# Substitutions in a Nanobody Against a TNase-like Domain-Containing Protein

The target is a TNase-like domain-containing protein from a Halieaceae bacterium; the sequence shown may be one domain of it.

Target sequence: MGRLLLFTLLLCTLGANAQTVQDGDSIIRGDGVRVRLYGIDAPEKDQPYGREARRVLKQYMPLVAKMKEYDEDRYGRLVVELFTEDNKSINAAMICSGAAWWYEYYAPDRPQFKQCQEDAQRSKRGLWAEEDVVAPWEWRRR

Starting nanobody sequence: EVQLVESGGGVVQPGGSLRLSCVASRIISSLDVMAWYRQTPGNQRDWLATIFINDYTEYADSVKGRFTVSRDNAKNTVYLQMNSLRPEDTALYYCRDLLRQYWGQGTLVTVSS

Computed backbone of the complex, before any changes:
């Protein structure tokens, strides 16, 4: 079974409709498409650092120049990796900034994401400055 | 109106150090994502370093380990500390506000014996 990788050179069509950053790993486009950032999991809205994570993604959105699409997730969201003009991953930047966790279960073969998380933890960036850090997937079970 | 002003360039010997400064206009409310580039005559500007939110930094391979980008929000300033300078680092150095797409005017660095 061949893996289909979508290489898109499409200019971002974001200018036609307002888009809304929902939290640190989710966007709703103006056309209603729900978008999920591949391989990361940001603190929930009611979780410590959740508002800050949303703000970080919102601040990074003007940097987006390219997109890589993955399959839809089980919730019907378009799963994507976002890139700057210089091919830097915004998904990785969220982890490296300490605004999201590397979601190893869904992205086990991403050494950049792993390295980003380790560096953010070591440097106590963002969410890693908290004393009792709880993963968003554990938070959701509370 | 000028939004970003670089300074600190000059002539240094190989192996020397310089610290460049990029002072932002006060109408720029935050320095959340700032980058440094350099340009030699006849070439495009080359990306060198970016400082992101929460002080996450990235570097081009050519300068990693020698250059350090930092930010002082109280002074509305971004710095590029350049160590172990080489003749190939001779260039016009620019800072850039990546969110607002502002460029500075550049500061010249010359590395020669």
């Amino acid at each position: 079974m061949g893996r289909l990788l979508l290489f898109t050179l499409l200019l971002c069509t974001l200018g036609a409709n307002a888009q809304t950053v929902q939290d640190g790993d989710s966007i709703i486009r103006g056309d209603g498409v729900r978008v999920r950032l591949y391989g990361i999991d940001a603190p929930e809205k009611d979780q410590p650092y959740g508002r800050e994570a949303r703000r970080v993604l919102k601040q990074y959105m003007p940097l987006v120049a390219k997109m890589k699409e993955y399959d839809e997730d089980r919730y019907g969201r378009l799963v994507v990796e976002l890139f700057t003009e210089d091919n830097k991953s915004i998904n990785a930047a969220m982890i490296c900034s300490g605004a999201a966790w590397w979601y190893e279960y869904y992205a086990p073969d991403r050494p950049q994401f792993k390295q980003c998380q380790e560096d953010a933890q070591r440097s106590k960036r963002g969410l890693w400055a908290e004393e009792d850090v709880v993963a968003p997937w554990e938070w959701r079970r509370r | 109106e000028v939004q970003l002003v670089e300074s600190g360039g000059g002539v240094v010997q190989p192996g020397g150090s310089l610290r460049l400064s990029c002072v932002a206009s006060r109408i720029i409310s935050s320095l959340d994502v700032m980058a440094w580039y350099r340009q030699t005559p006849g070439n495009q500007r080359d990306w060198l370093a970016t400082i992101f939110i929460n002080d996450y930094t990235e570097y081009a391979d050519s300068v990693k380990g020698r250059f350090t980008v930092s930010r002082d929000n109280a002074k509305n300033t971004v710095y590029l500390q350049m160590n172990s300078l080489r003749p190939e680092d001779t260039a016009l150095y620019y800072c850039r506000d990546l969110l607002r797409q502002y460029w500075g005017q550049g500061t010249l660095v010359t590395v020669s014996s």

Every structure and every binding outcome below is a prediction computed from modeled complexes of target and binder, not a measurement.

## V33L, F52L and I53P

Take the starting nanobody as the parent, numbering residues sequentially along each chain. What happens if V33 in CDR1 becomes leucine while, in CDR2, F52 becomes leucine and I53 becomes proline?

Prediction: the trio is strongly disfavored by the calculation, and the parent stays. In the parent, V33 packs against target residues Y60 and L63, and F52 against Y60. I53 packs on V56, Q59 and Y60, while its backbone hydrogen-bonds to Y60 and S97. The candidate has no reliably modeled placement, so its new contacts cannot be read. Proline restricts the backbone and may disturb those hydrogen bonds, but the three changes cannot be separated.

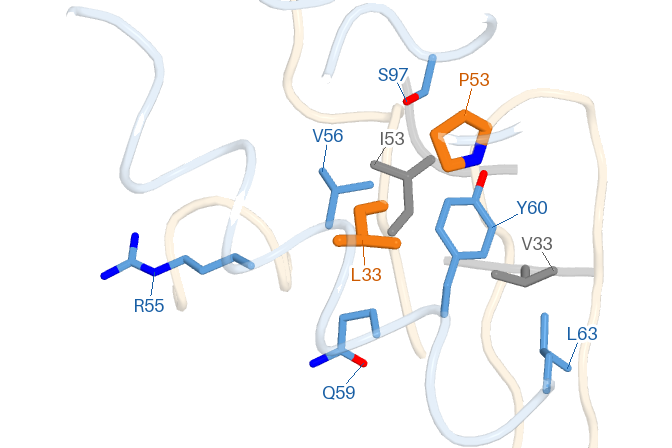
Close-up of V33L and I53P, with the old side chains in gray, the new ones in orange and target residues including V56, Q59, Y60, L63 and S97 in blue. Dashes in these pictures mark polar contacts in a single prediction; the discussion ignores those that don't recur across predictions.

## F52W

Now change only F52, in CDR2, to tryptophan. Does one aromatic residue do as well as another here?

Prediction: F52W is predicted to boost binding, and it becomes the parent. F52 touches Y60 alone, whereas W52 packs on Y60, L63, I90 and A93 of the target. The likely reason is size: tryptophan offers a larger aromatic surface to this mostly nonpolar patch.

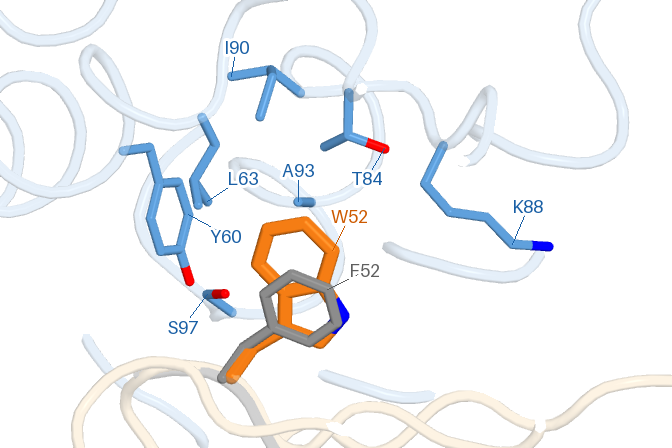
Close-up of F52W with target residues Y60, L63, I90 and A93 among those drawn.

## W52T

With tryptophan now at position 52, what would threonine do in its place?

Prediction: W52T is expected to be a far weaker binder, so W52 is kept. The parent's tryptophan packs on Y60, L63, I90 and A93; with threonine, the model gives no trustworthy pose from which to list contacts. Threonine is small and has no aromatic ring, so it probably cannot cover the same surface.

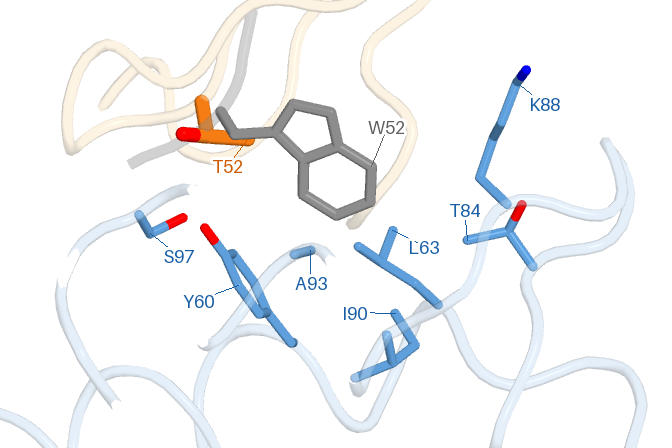
Close-up of W52T, the variant laid onto the earlier design's pose, with target residues including Y60, L63, I90 and A93.

## N54I, Y56F and L98M

Consider three substitutions together: N54 to isoleucine and Y56 to phenylalanine, both in CDR2, and L98 to methionine in CDR3. Can the interface absorb them?

Prediction: together they are predicted to be severely damaging, and the parent is unchanged. N54 hydrogen-bonds to target Y49 and to the backbone of S97. Y56 packs on A93, C96 and R125, while L98 makes only slight contact with L63. The candidate's placement is too uncertain to show what replaces these contacts. Isoleucine cannot supply asparagine's side-chain hydrogen bonds, which may matter, but no single change can be blamed.

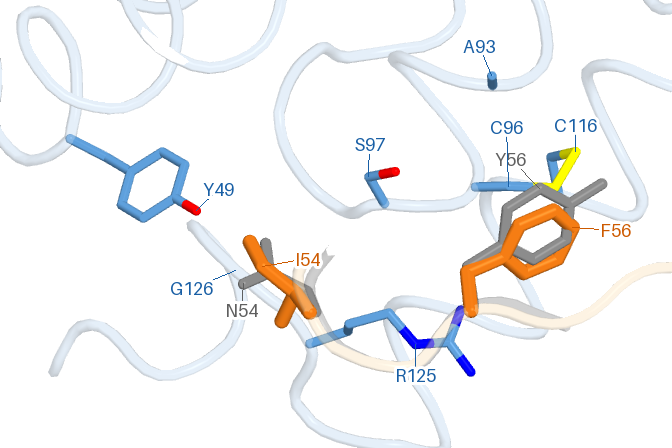
Close-up of N54I and Y56F with target residues including Y49, A93, C96, S97 and R125.

## I53F

Return to position 53 in CDR2 and change isoleucine to phenylalanine, alone. Is a larger hydrophobic side chain welcome?

Prediction: no; the calculation heavily disfavors I53F, and I53 remains in the parent. Phenylalanine still packs on V56 and Y60, but contact with Q59 gives way to contact with R55. The backbone hydrogen bonds to Y60 and S97 both persist, so their loss is not the explanation. The bulkier ring may simply suit this spot less well than isoleucine.

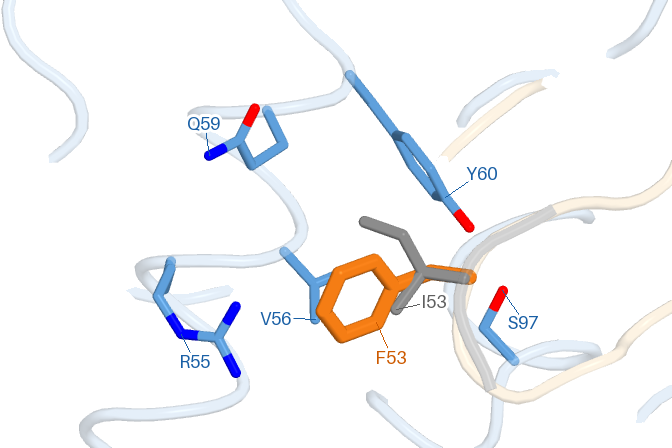
Close-up of I53F with target residues R55, V56, Q59, Y60 and S97.

## Q101R

Move to CDR3, where Q101 becomes arginine. What might a positive charge bring?

Prediction: Q101R is predicted to be advantageous, and the parent now carries R101 alongside W52. Q101 makes only marginal contact with target residue E85. R101 forms a salt bridge with E85 and a hydrogen bond to the backbone of P62. Opposite charges attract, which plausibly accounts for the gain.

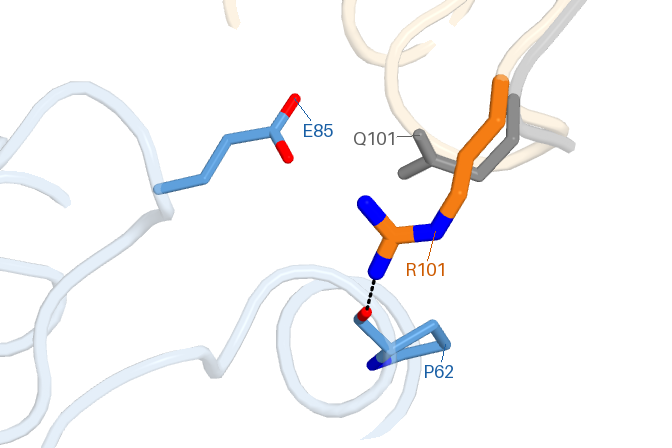
Close-up of Q101R with target residues P62 and E85.

## W52L

Position 52 in CDR2 again: would leucine, hydrophobic but not aromatic, serve in place of tryptophan?

Prediction: W52L is expected to be a much weaker binder, and the parent holds. In this parent, W52 packs on Y60, L63 and A93 of the target. The leucine version lacks a dependable modeled pose, so its contacts stay unknown. Hydrophobicity alone seems insufficient here; leucine is smaller and lacks the aromatic ring.

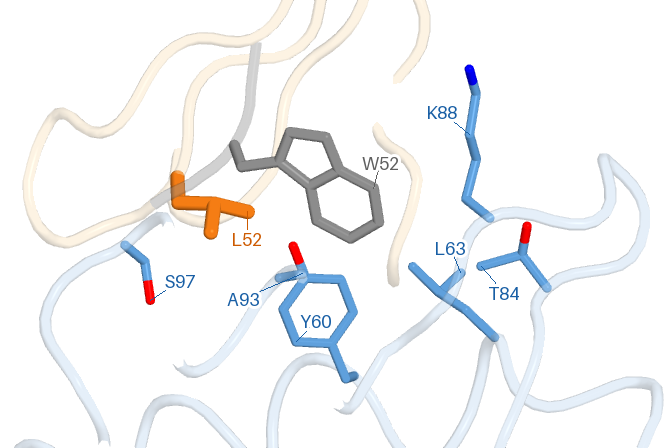
Close-up of W52L with target residues including Y60, L63 and A93.

## N54L

What if N54 in CDR2 gives up its polar side chain for leucine, with nothing else altered?

Prediction: N54L is predicted to diminish binding, and asparagine stays. N54's hydrogen bonds to Y49 and to the backbone of S97 disappear, replaced by leucine packing on S97 and R125. Elsewhere, binder residue Y37 gains packing on target D86, but I53 loses its backbone hydrogen bond to S97. In this parent, the added packing apparently does not repay the lost polar contacts.

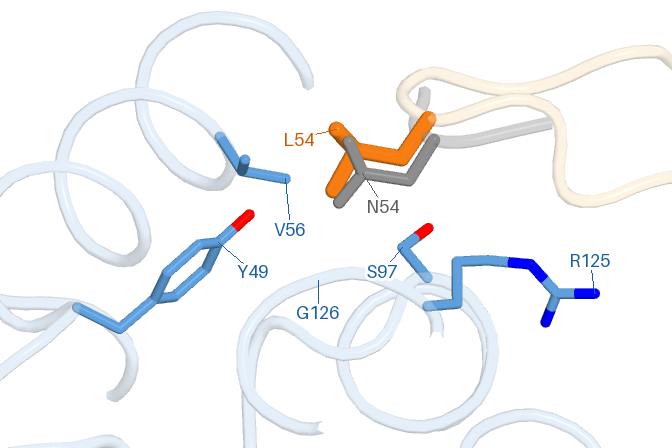
Close-up of N54L with target residues including Y49, S97 and R125.

## D32H

In CDR1, D32 becomes histidine. Does this position depend on the acid?

Prediction: D32H is tolerated, with binding about the same, and the parent is retained. D32 hydrogen-bonds to Q59 of the target, while H32 packs on that same residue. One modest contact seems to stand in for the other.

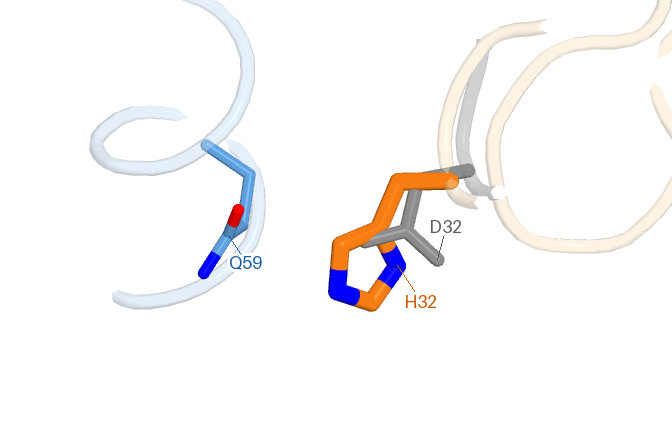
Close-up of D32H with target residue Q59.

## Y56Q

Next comes Y56 in CDR2, changed to glutamine. Can a polar side chain without a ring fill the role?

Prediction: Y56Q is predicted to be severely damaging, so Y56 stays. Curiously, the listed contacts do not explain this: tyrosine and glutamine both pack on C96 and R125, and Y37 even gains packing on target D86. The missing aromatic ring is a plausible reason, but it remains an inference.

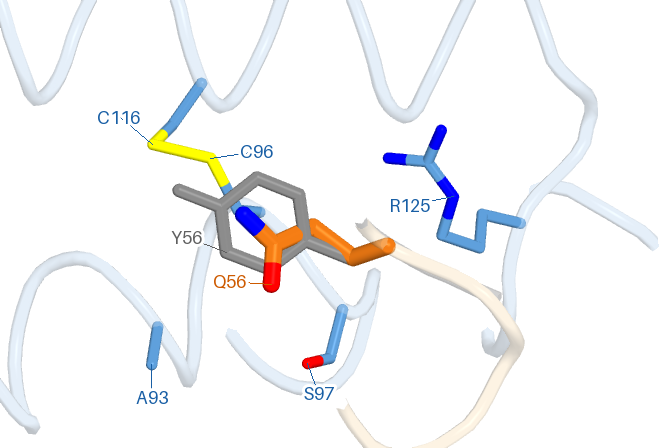
Close-up of Y56Q with target residues including C96 and R125.

## D32N, N54L and R101Q

Suppose D32 in CDR1 becomes asparagine, N54 in CDR2 becomes leucine, and R101 in CDR3 returns to glutamine. How do they fare together?

Prediction: the combination is expected to be a weaker binder, and the parent is kept. N32 preserves the hydrogen bond to Q59. L54 packs on S97 and R125 but gives up the hydrogen bonds to Y49 and the backbone of S97. Q101 loses the salt bridge with E85 and the hydrogen bond to P62's backbone. I53 also loses packing on V56 and its backbone hydrogen bond to S97. N54L alone is already disfavored in this parent, though how the three share the present loss is unresolved.

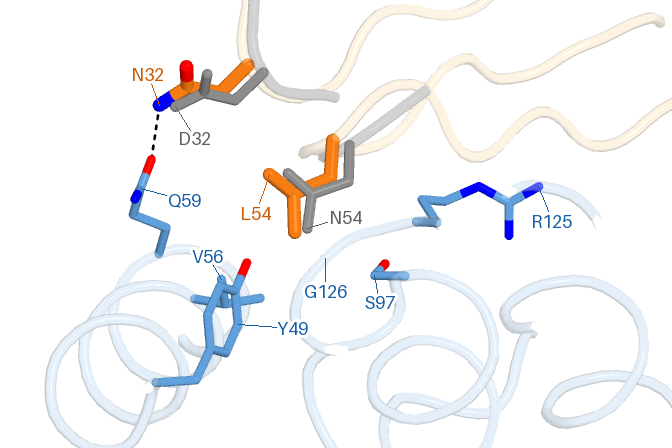
Close-up of N54L and D32N with target residues including Y49, Q59, S97 and R125.

## L98F

L98, in CDR3, is exchanged for phenylalanine. Would a bigger side chain find more to hold?

Prediction: L98F is disfavored by the calculation, and L98 remains. It does gain a contact: leucine hardly meets target L63, while phenylalanine packs on it. Yet R101 loses its hydrogen bond to the backbone of P62. The larger side chain may disturb its surroundings at a cost greater than its own gain.

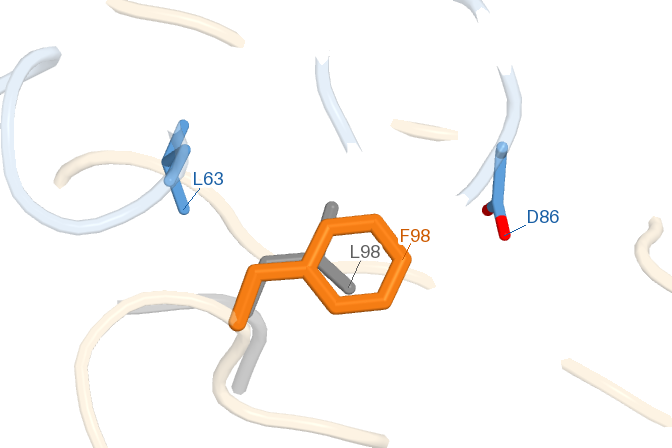
Close-up of L98F with target residues L63 and D86.

## R96L

R96, also in CDR3, becomes leucine. How much does its charge matter?

Prediction: R96L leaves predicted binding essentially unchanged, and the parent stays. R96 makes a salt bridge with target E85, whereas L96 has no steady contact with the target. Perhaps R101, which also pairs with E85, makes the second arginine less necessary.

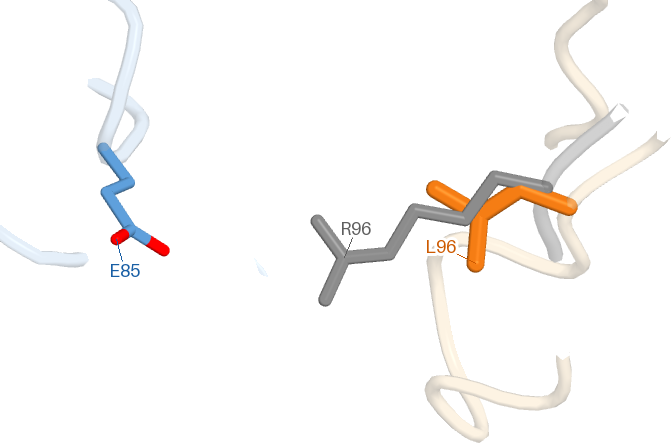
Close-up of R96L with target residue E85.

## W52T, with R101 in the parent

Threonine at position 52 of CDR2 was asked about before R101 arrived. Does the answer differ in the present parent?

Prediction: W52T is again strongly disfavored, and W52 is kept. The packing on Y60, L63 and A93 has no readable replacement, because the candidate lacks a confident placement. R101 evidently does not compensate, and threonine's small, nonaromatic side chain remains the likely problem.

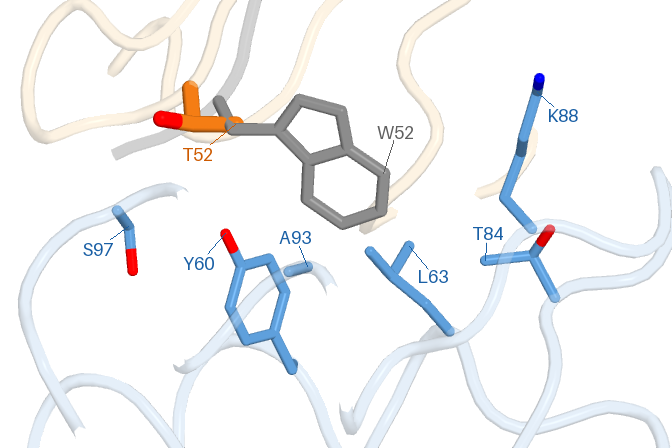
Close-up of W52T with target residues including Y60, L63 and A93.

## D32S, E58F and R96I

Here D32 in CDR1 becomes serine, E58 in CDR2 becomes phenylalanine, and R96 in CDR3 becomes isoleucine. What does the set do?

Prediction: the set is predicted to be highly damaging, and the parent is unchanged. In the parent, D32 hydrogen-bonds to Q59, E58 packs on K88, and R96 forms a salt bridge with E85. No dependable pose shows what follows. E58F removes a negative charge beside a target lysine, which could hurt, but the set does not isolate its effect.

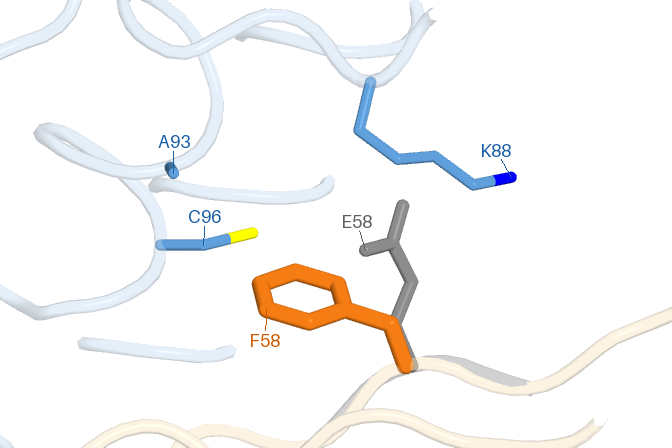
Close-up of E58F, the variant laid onto the earlier design's pose, with target residues K88, A93 and C96.

## I53E

Position 53 in CDR2 now receives glutamate. Might a charged side chain find a partner?

Prediction: it finds one, yet I53E is expected to be a far weaker binder, and I53 stays. E53 forms a salt bridge with target R55 and still packs on V56 and Y60, with both backbone hydrogen bonds intact. Contact with Q59 is lost. Placing a charge where a nonpolar side chain sat probably costs more than the salt bridge returns.

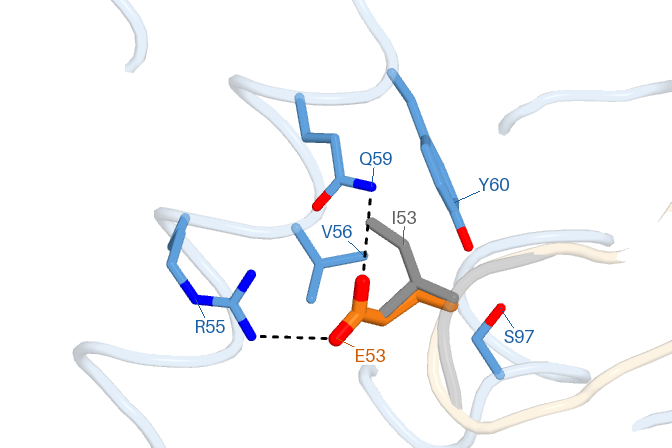
Close-up of I53E with target residues R55, V56, Q59, Y60 and S97.

## I53L, N54L and E58D

Three neighboring CDR2 substitutions arrive together: I53 to leucine, N54 to leucine, and E58 to aspartate. N54L has appeared before; does its company change the result?

Prediction: the trio is predicted to be advantageous and becomes the parent. L53 still packs on V56, Q59 and Y60 and keeps its backbone hydrogen bond to Y60, but not the one to S97. L54 packs on S97, without N54's hydrogen bonds. D58 forms a salt bridge with K88, where E58 only packs. Y37 also gains packing on D86, and Y56 on S97. The new charge pairing may help, but the credit belongs to the group.

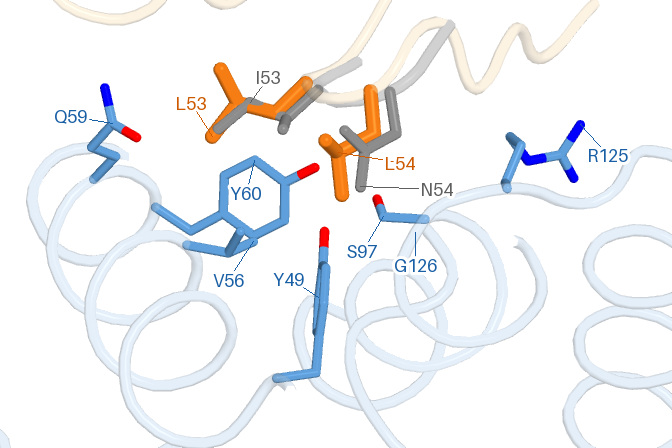
Close-up of I53L and N54L with target residues including Y49, V56, Q59, Y60 and S97.

## L54I, Y56W and L98F

In this parent, L54 becomes isoleucine and Y56 becomes tryptophan, both in CDR2, while L98 in CDR3 becomes phenylalanine. Do these hydrophobic exchanges suit the surface?

Prediction: together they are strongly disfavored, and the parent stands. L54 packs on S97, Y56 on A93, C96, S97 and R125, and L98 makes slight contact with L63. The candidate's uncertain pose hides any replacements. L98F was unfavorable alone in an earlier parent, but the larger loss here cannot be assigned to one edit.

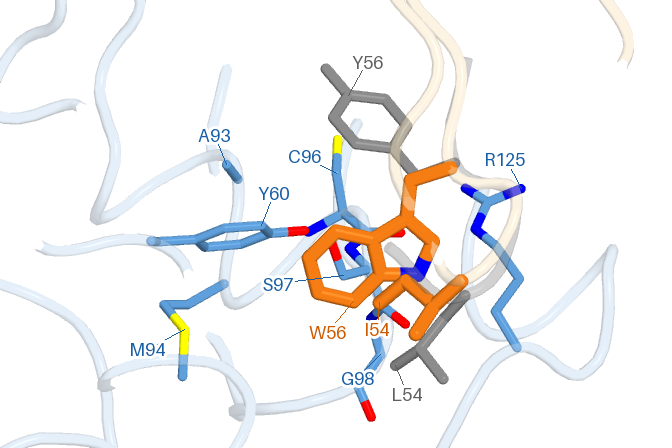
Close-up of Y56W and L54I, the variant laid onto the earlier design's pose, with target residues including A93, C96, S97 and R125.

## The best design

The overall best is the parent carrying F52W, I53L, N54L, E58D and Q101R. It is expected to be a far stronger binder than the starting nanobody, and its interface is modeled with confidence.

Best nanobody sequence: EVQLVESGGGVVQPGGSLRLSCVASRIISSLDVMAWYRQTPGNQRDWLATIWLLDYTDYADSVKGRFTVSRDNAKNTVYLQMNSLRPEDTALYYCRDLLRRYWGQGTLVTVSS

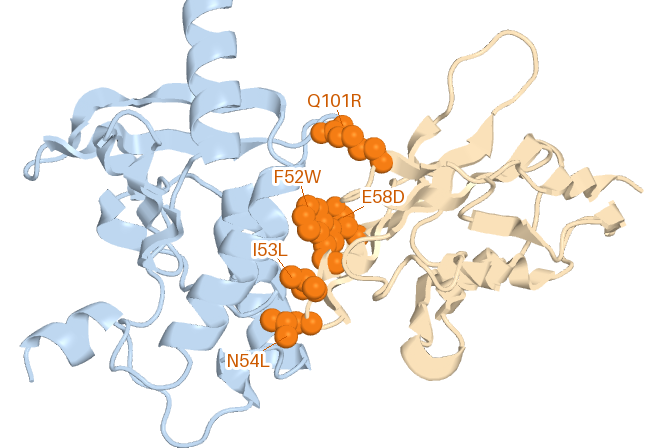
The whole final complex, with the target in pale blue, the binder in pale orange and side chains that differ from the start as orange spheres.

## What this target wants from a binder

The predictions favor a broad aromatic side chain at position 52, against target residues Y60, L63 and A93. Tryptophan surpasses phenylalanine, while threonine and leucine fare far worse. Position 53 calls for a midsized aliphatic residue touching V56, Q59 and Y60: isoleucine serves, and leucine belongs to an improved group. Phenylalanine and glutamate are best avoided, and proline appears only in a failed group.

Tyrosine is the safest choice at 56, by A93, C96, S97 and R125. Glutamine fails alone; phenylalanine and tryptophan fail only in company, so their own effects remain open. Position 54 depends on context: leucine hurts alone but belongs to the best design.

Charge should match charge. Arginine at 101 suits E85, and an acid at 58 suits K88, although aspartate's separate benefit is untested. Positions 32 and 96 look more forgiving, since D32H and R96L change little. At 98, leucine is preferred over phenylalanine. The broader lesson is that a new contact is not automatically a gain: I53E and L98F each add one and are still predicted to bind less well.